Mutating a nanobody against a DUF5615 family PIN-like protein

The target is a DUF5615 family PIN-like protein from Streptomyces: MPKSFHKHKLLFDEGMPPRRWYPRLNEHFDVKHIAHDFNMAGADDADIYDFSCKQQRIIVTINRDDFMALVGTREDAGAISVPDGHNAARVDGKLTSLLMRKTPKFFEGRLISLGGAEAKE

The starting nanobody, numbered sequentially along its chain: DVQLVESGGGLVQAGGSLRLSCAASGFTFSTYADYWGRQAPGKGREWVSGIILSNGRIAYASSVKGRFTISRDNAKNTLYLQMNNLKPEDTALYYCVKFVEIYGGSGRYSIFEAYWGQGTQVTVSS

Predicted structure:
């Protein structure tokens, strides 16, 4: 068993599907949803960001631009954006693979865009 | 070395105007977005306005919409904030932020980081 794996803490923003759609993530990591697990439906992005800092959770979002102005402004755990339109199973696999290979330090102060290479188009 | 240098702050009477500038130098990475933030004494940082370079989209915080205008001069690598009808509650340290893509070649993910200026003080007297 690789000793480099970390039990990351994730915070899905309101735009993400329920966490039950991501069984591999839930098996390996601490996954919470802002609306379903913390009853903060309707919170604006700044409030979600402040909460993520208090919880030391990596934000997971389909809305990359919403957190662009916030990431790095505080001692945060970072953010990961997933492309809108990808099915949950594909996101579950890609995101699990990334998190299995990277430490929490890798994400701090950063925004990681899954499939961000398409942005060059 | 990467530098962001703000200028144009100062003391101004309520109802007045100021134009802030942010000169960028030393960047070897592609800019994704530029924005202005501010921090009033004893308060947290507040996002003010930003431009996403890939699509040209501009946005403003509701507290400044209609009074502030963000713009860029690409030839001078300079970001501007025109602030009109200033109010005492606009008093803050104003700073620019450049959001850059530092890794995007793998096809699996991209990494974005924010770079910060030191800020320029704006003080609006009543």
């Amino acid at each position: 068993m690789p000793k480099s794996f970390h039990k990351h803490k994730l915070l899905f923003d309101e735009g993400m599907p329920p966490r039950r759609w991501y069984p591999r993530l839930n098996e390996h990591f601490d996954v919470k949803h802002i609306a379903h697990d913390f009853n903060m439906a309707g919170a604006d992005d700044a409030d979600i960001y402040d909460f993520s800092c208090k919880q030391q959770r990596i934000i997971v979002t389909i809305n990359r631009d919403d957190f662009m102005a916030l990431v790095g402004t505080r001692e945060d755990a970072g953010a990961i954006s997933v492309p809108d339109g990808h099915n949950a199973a594909r996101v579950d696999g890609k995101l699990t693979s990334l998190l299995m290979r990277k430490t929490p330090k890798f994400f701090e102060g950063r925004l990681i865009s899954l499939g961000g290479a398409e942005a060059k188009e | 070395d990467v530098q962001l240098v703000e200028s144009g702050g100062g003391l101004v009477q309520a109802g007045g105007s100021l134009r802030l500038s942010c000169a960028a130098s030393g960047f070897t990475f592609s800019t994704y977005a530029d924005y202005w933030g501010r921090q009033a004494p004893g308060k947290g940082r507040e996002w003010v306005s930003g431009i996403i370079l890939s699509n040209g989209r501009i946005a403003y915080a509701s507290s400044v919409k209609g009074r502030f205008t963000i713009s860029r001069d690409n030839a001078k690598n300079t970001l501007y904030l025109q602030m009109n009808n200033l109010k005492p509650e606009d008093t803050a340290l104003y700073y620019c932020v450049k959001f850059v893509e530092i890794y995007g070649g793998s096809g699996r993910y991209s990494i974005f980081e924010a770079y910060w200026g030191q800020g320029t003080q704006v003080t609006v007297s009543s």

All structures and binding changes here are computed from predicted interfaces, not measured.

Mutant 1. Ala33Phe in the nanobody's CDR1, with Arg108Leu and Ile111Trp in CDR3, gives a large predicted loss of binding. In the starting design, Ala33 has no stable contact, Arg108 makes a backbone hydrogen bond with target Gly115, and Ile111 lies against target Phe106, Arg110 and Ile112. Tryptophan may be too bulky there, but the mutant cannot be placed reliably, so the cause is uncertain.

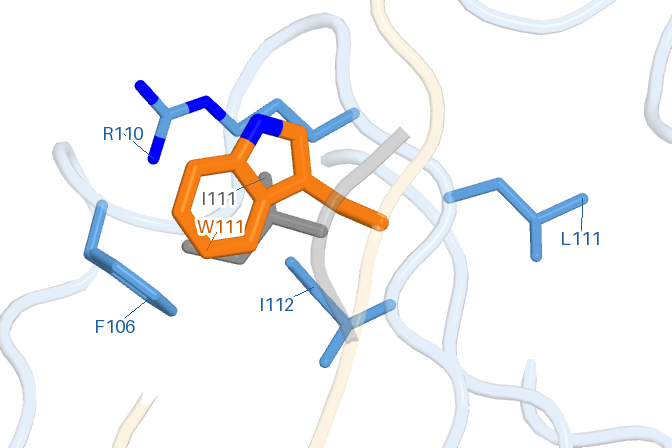
Ile111Trp beside target Phe106, Arg110 and Ile112, with the old side chain gray, the new one orange and target residues blue. Here and below, any dashes link polar atoms that lie close in one sampled model; the text counts only contacts that most of the models share.

Mutant 2. Tyr32Asp in CDR1 and Ser110Val in CDR3 are predicted to weaken binding. Tyr32 hydrogen-bonds to target Arg64 and Asp65 and rests on Arg64 and Met68, all helical residues; aspartate keeps none of this. Val110 retains the backbone bond to target Ser113. The likelier cause is therefore position 32, where a ring gives way to a negative charge near an acidic residue.

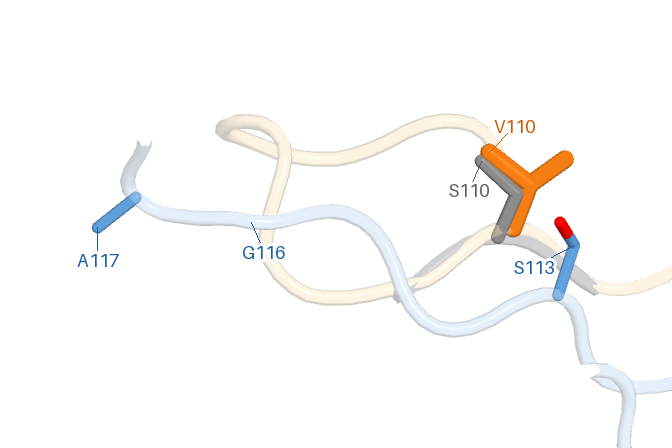
Ser110Val with target Ser113, Gly116 and Ala117.

Mutant 3. With Ile102Val, Tyr109Arg and Ala114Gln, all in CDR3, binding is predicted to weaken sharply. Ile102 and Ala114 only graze the target, whereas Tyr109 sits among target Leu98, Phe106, Ile112 and Leu114. A charge would probably suit that hydrophobic patch poorly, though there is no dependable pose to confirm it.

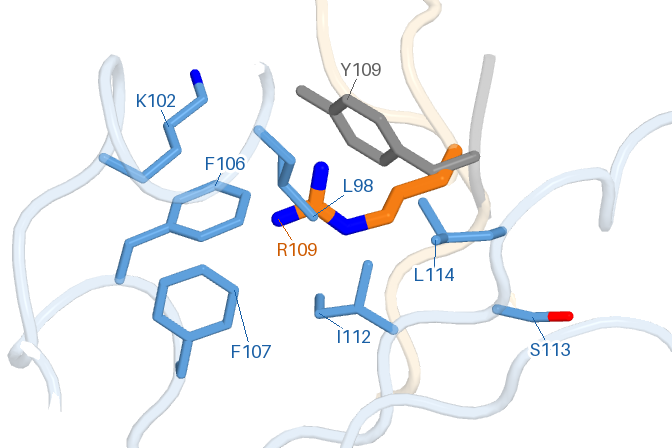
Tyr109Arg, laid onto the earlier design's pose, near target Leu98, Phe106, Ile112 and Leu114.

Mutant 4. Ile111Met and Phe112His in CDR3 bring a predicted loss. Both original residues lie along the target's strand, where Phe112 pairs its backbone with Leu111 and covers Leu111 and Ser113. A more flexible chain and a more polar ring may fit less snugly, but the mutant's placement is too uncertain to tell.

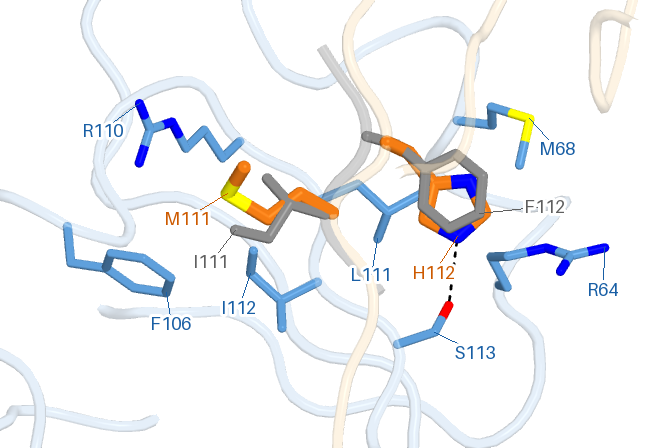
Phe112His and Ile111Met near target Phe106, Arg110, Leu111 and Ser113.

Mutant 5. Tyr32Phe, Tyr109His and Ile111Leu are predicted to weaken binding greatly. The mutations remove the hydroxyl at 32, put a smaller, more polar ring at the hydrophobic patch, and shift the side-chain branch at 111. No trustworthy pose emerges, so their effects cannot be separated. The starting design remains the running best.

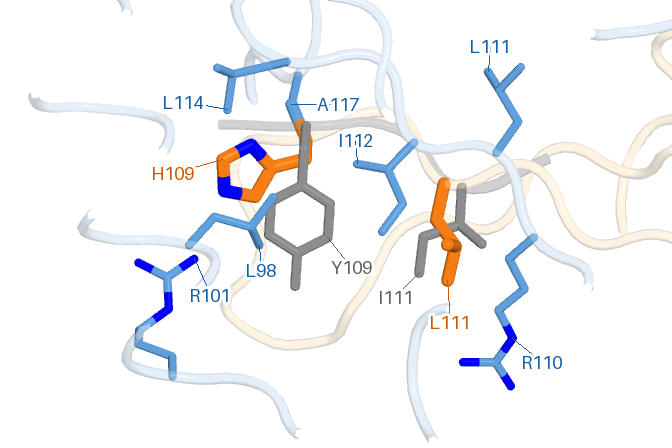
Tyr109His and Ile111Leu near target Leu98, Arg110, Ile112 and Leu114.

Mutant 6. Arg108Tyr and Ala114Pro in CDR3 are predicted to strengthen binding. Tyr108 keeps the backbone bond to target Gly115, and now also leans on target Lys94 and hydrogen-bonds to its backbone. Pro114, like the alanine, only brushes the target. Removing a positive charge near a lysine may help, as may stiffening the loop with proline, but neither mutation is tested alone. Both are carried forward in the new running best.

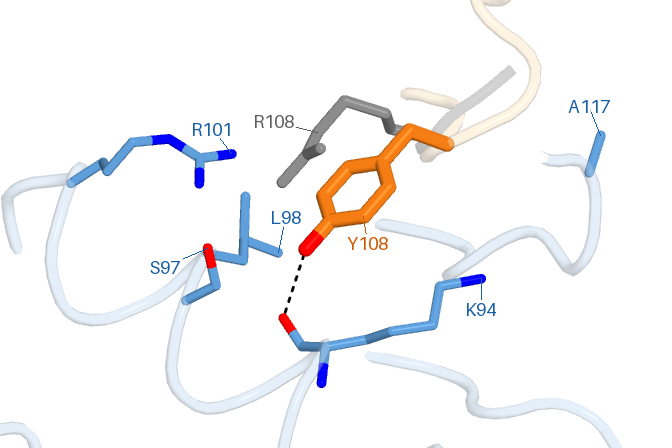
Arg108Tyr beside target Lys94, Ser97 and Leu98.

Mutant 7. Phe99Tyr, Tyr109Asn and Glu113Met, all in CDR3, produce a large predicted loss. Asn109 gains a backbone bond to target Ser113 but retains only Leu114 of the hydrophobic patch. The pose shifts, and the nanobody's Tyr108 leaves target Lys94 for Phe106 and Ile112. Met113 cannot form the glutamate's salt bridge with target Arg110. Tyr99 adds a hydrogen bond to the target Met68 backbone while losing Leu111. The lost ring at 109 and charge at 113 are both plausible causes.

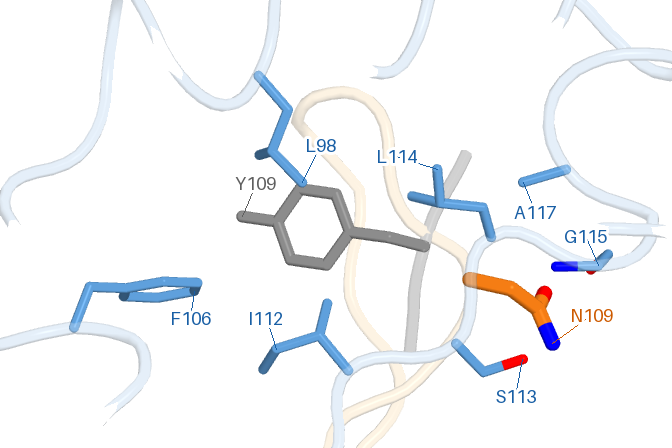
Tyr109Asn with target Leu98, Phe106, Ile112 and Leu114.

Mutant 8. Phe99Ile and Ser106Gly in CDR3 leave predicted binding about the same. Ile99 stays on target Met68 but no longer reaches Leu111, and the nanobody's Phe112 now also meets Met68. Position 106 has no lasting contact either way. An aliphatic side chain seems adequate at 99, but the running best is unchanged.

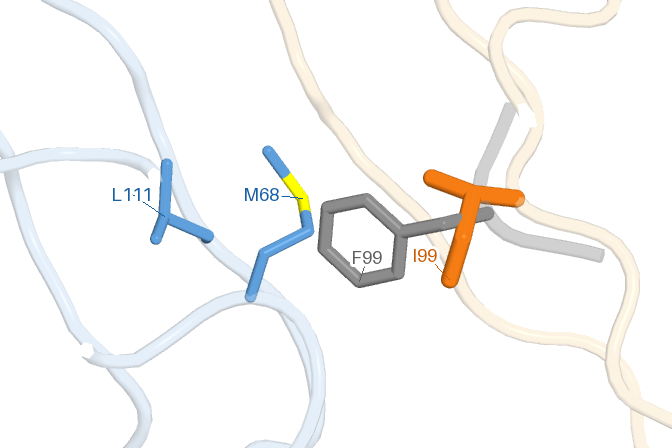
Phe99Ile with target Met68 and Leu111.

Mutant 9. For Tyr32Trp with Phe99Gly, the outcome is a steep predicted loss. Trp32 still covers target Arg64 and Met68 but gives up Asp65. Gly99 has no side chain to offer target Met68 or Leu111. Since isoleucine is tolerated at 99, a hydrophobic gap beside Met68 is a reasonable explanation, although the bulk of tryptophan may contribute.

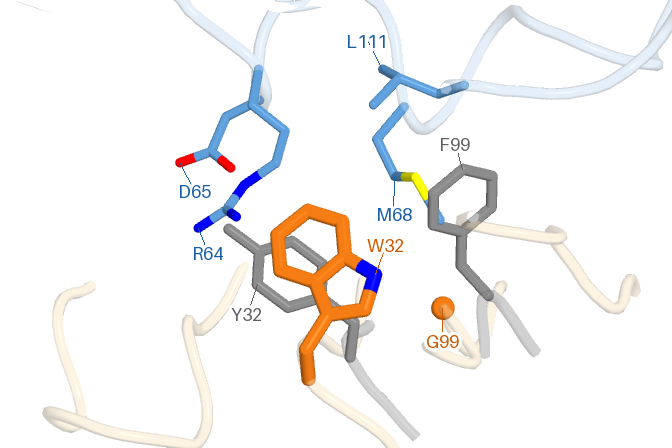
Tyr32Trp and Phe99Gly with target Arg64, Asp65, Met68 and Leu111.

Mutant 10. Phe112Val and Glu113Gln are predicted to weaken binding. Val112 preserves the backbone pairing with target Leu111 and touches Met68, but loses the ring's contacts with Arg64 and Ser113. Gln113, similar to glutamate in shape but neutral, disengages from target Arg110. Either loss could matter, and a new salt bridge from the nanobody's Glu101 to target Arg64 apparently does not compensate.

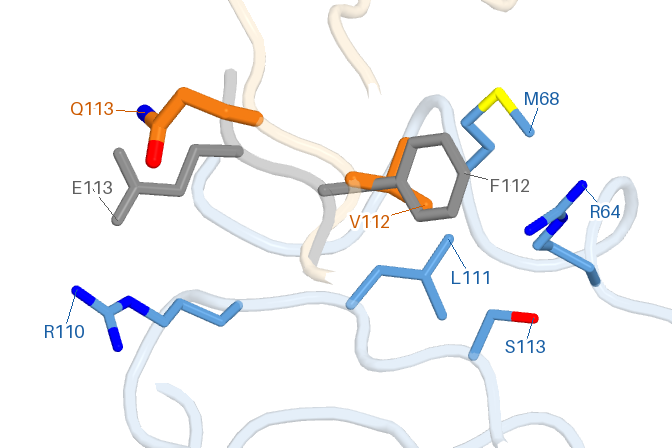
Phe112Val and Glu113Gln with target Arg64, Arg110, Leu111 and Ser113.

Mutant 11. Tyr32His and Tyr35Gly in CDR1, together with Phe99Ile, yield a large predicted gain. His32 keeps only target Met68, Gly35 drops the tyrosine's hydrogen bond and packing with target Ala69, and Ile99 contacts both Met68 and Ala69. Framework Trp47 moves from target Ala69 to Ala46 and Thr73, while CDR2 Arg57 forms a salt bridge with target Asp66. Smaller side chains may let the nanobody settle better against the helix. Phe99Ile made little difference in mutant 8, which points to the CDR1 mutations or the combination. This becomes the running best, with all three retained.

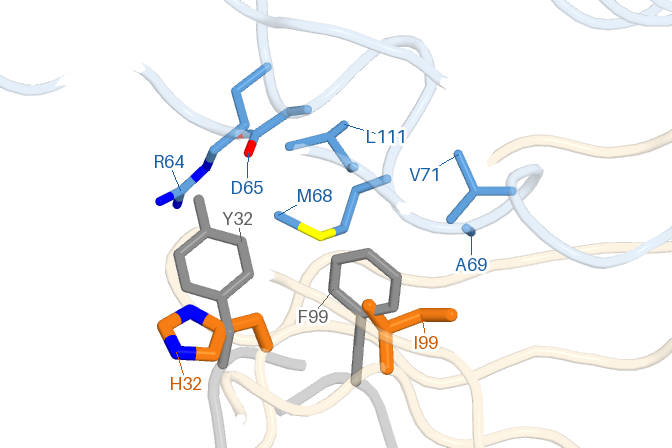
Tyr32His and Phe99Ile near target Asp65, Met68 and Ala69.

Mutant 12. Ser110Leu and Ile111Trp are predicted to weaken binding severely. They enlarge the residue that pairs with target Ser113 and the one that lies on target Phe106, Arg110 and Ile112. As in mutant 1, which shares Ile111Trp, no reliable pose is found. The recurrence suggests that tryptophan crowds the strand, without clearing Leu110.

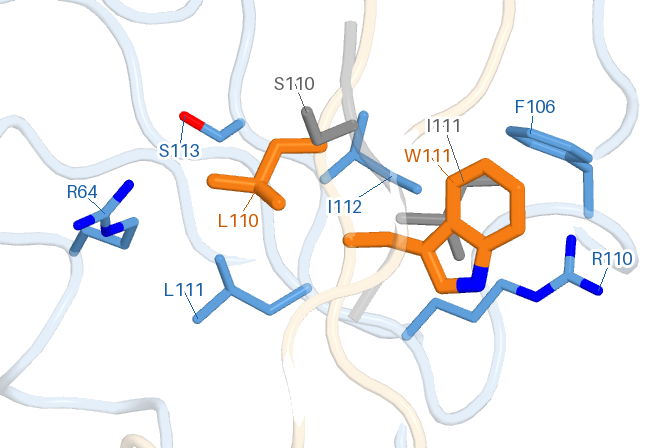
Ile111Trp and Ser110Leu near target Phe106, Arg110, Ile112 and Ser113.

Mutant 13. Thr31Ile in CDR1 and Ile58Thr in CDR2 give a predicted gain. Neither position holds a contact with the target before or after, and the nanobody's Glu113 loses its packing against target Arg110 while keeping the salt bridge. The contacts do not explain this result. Both mutations join the running best.

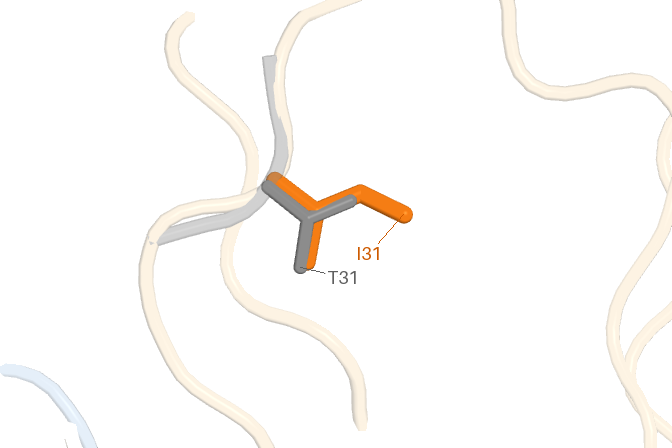
Thr31Ile, with no target residue close enough to be drawn.

Mutant 14. A predicted loss follows from Tyr109Lys and Ser110Gly. Lys109 abandons the hydrophobic patch and the tyrosine's hydrogen bond to target Lys102, lying along target Ser113 and Gly115 instead. Neighboring Tyr108 moves onto the patch but loses its backbone bond to target Gly115. Gly110 still pairs with target Ser113. As in mutant 7, the adjacent ring seems an incomplete substitute for Tyr109, though glycine may also loosen the loop.

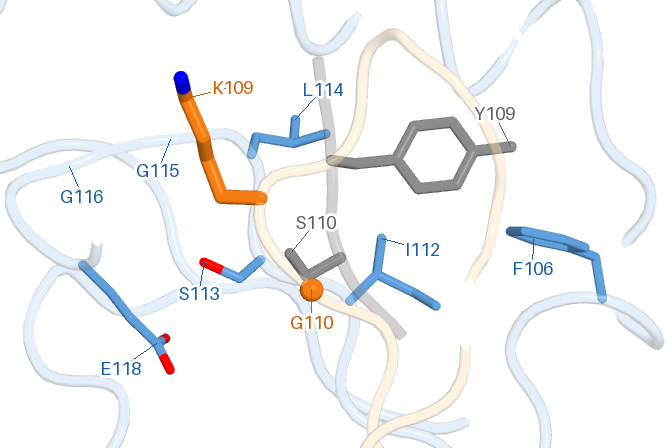
Tyr109Lys and Ser110Gly near target Phe106, Ile112, Ser113 and Gly115.

Mutant 15. Glu113Ser with Pro114Tyr is predicted to weaken binding substantially. Ser113 trades the salt bridge with target Arg110 for a hydrogen bond. Tyr114 makes new contacts with target Val71 and the Met68 backbone, but framework Arg45 loses its hydrogen bonds to target Thr73 and Arg74. The missing charge may be costly, and the larger residue at 114 may push the framework off that target loop.

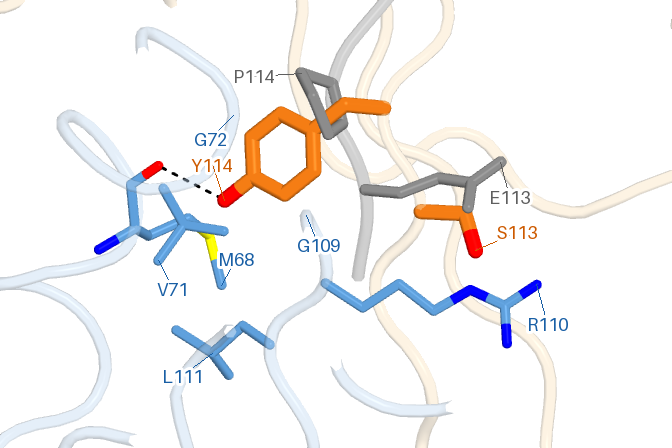
Pro114Tyr and Glu113Ser near target Met68, Val71 and Arg110.

Mutant 16. Arg57Lys, Ser106Arg and Ser110Thr make essentially no difference to predicted binding. Lys57 lets go of target Asp66, Arg106 finds no stable partner, and Thr110 keeps the backbone bond to target Ser113. Unless effects cancel, the Asp66 salt bridge appears dispensable. The mutations are not kept.

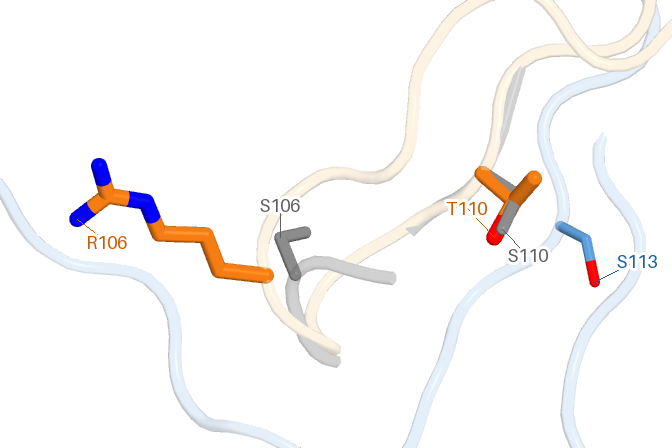
Ser110Thr and Ser106Arg, with target Ser113.

Mutant 17. With Gly107Ser and Tyr108His in CDR3, predicted binding holds roughly steady. Ser107 loses the glycine's backbone bond to target Ala117 and only skims Gly115. His108 gives up target Lys94 and Ala119 but still pairs with Gly115. The tyrosine's side-chain contacts thus seem to contribute little, and the running best stands.

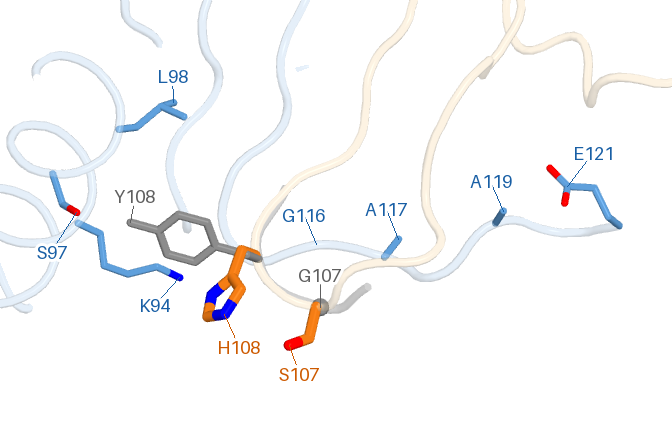
Tyr108His and Gly107Ser near target Lys94, Ala117 and Ala119.

The best design overall is mutant 13, carrying Thr31Ile, Tyr32His, Tyr35Gly, Ile58Thr, Phe99Ile, Arg108Tyr and Ala114Pro. It has a confidently modelled interface and a large predicted gain over the start.

Its sequence: DVQLVESGGGLVQAGGSLRLSCAASGFTFSIHADGWGRQAPGKGREWVSGIILSNGRTAYASSVKGRFTISRDNAKNTLYLQMNNLKPEDTALYYCVKIVEIYGGSGYYSIFEPYWGQGTQVTVSS

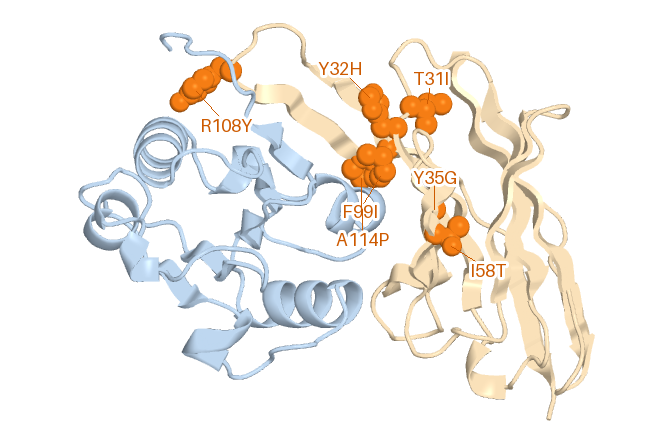
The whole final complex, with the target pale blue, the nanobody pale orange and side chains that differ from the start as orange spheres.

The predictions favor a binder whose CDR3 runs along the target's Arg110 to Gly115 stretch, pairing backbones through binder positions 108, 110 and 112. They favor Tyr109 on the target's hydrophobic patch of Leu98, Phe106, Ile112 and Leu114, with the compact, branched Ile111 beside it. Phe112 covers target Leu111, and Glu113 supplies a negative charge for target Arg110. Every mutant altering binder position 109, 111, 112 or 113 shows a predicted loss, although each carries more than one mutation.

Against the target helix bearing Met68 and Ala69, the predictions favor a hydrophobic residue at binder position 99 and modest bulk, best met by His32, Gly35 and Ile99 together. Framework Trp47 and Arg45 complete the interface around target Thr73. Binder positions 57, 106 and 107 appear more forgiving, with serine or threonine acceptable at 110 and tyrosine or histidine at 108. The predictions argue against charged or small polar residues at 109, tryptophan at 111, a neutral residue at 113, aspartate at 32, glycine at 99 and, more tentatively, a bulky residue at 114.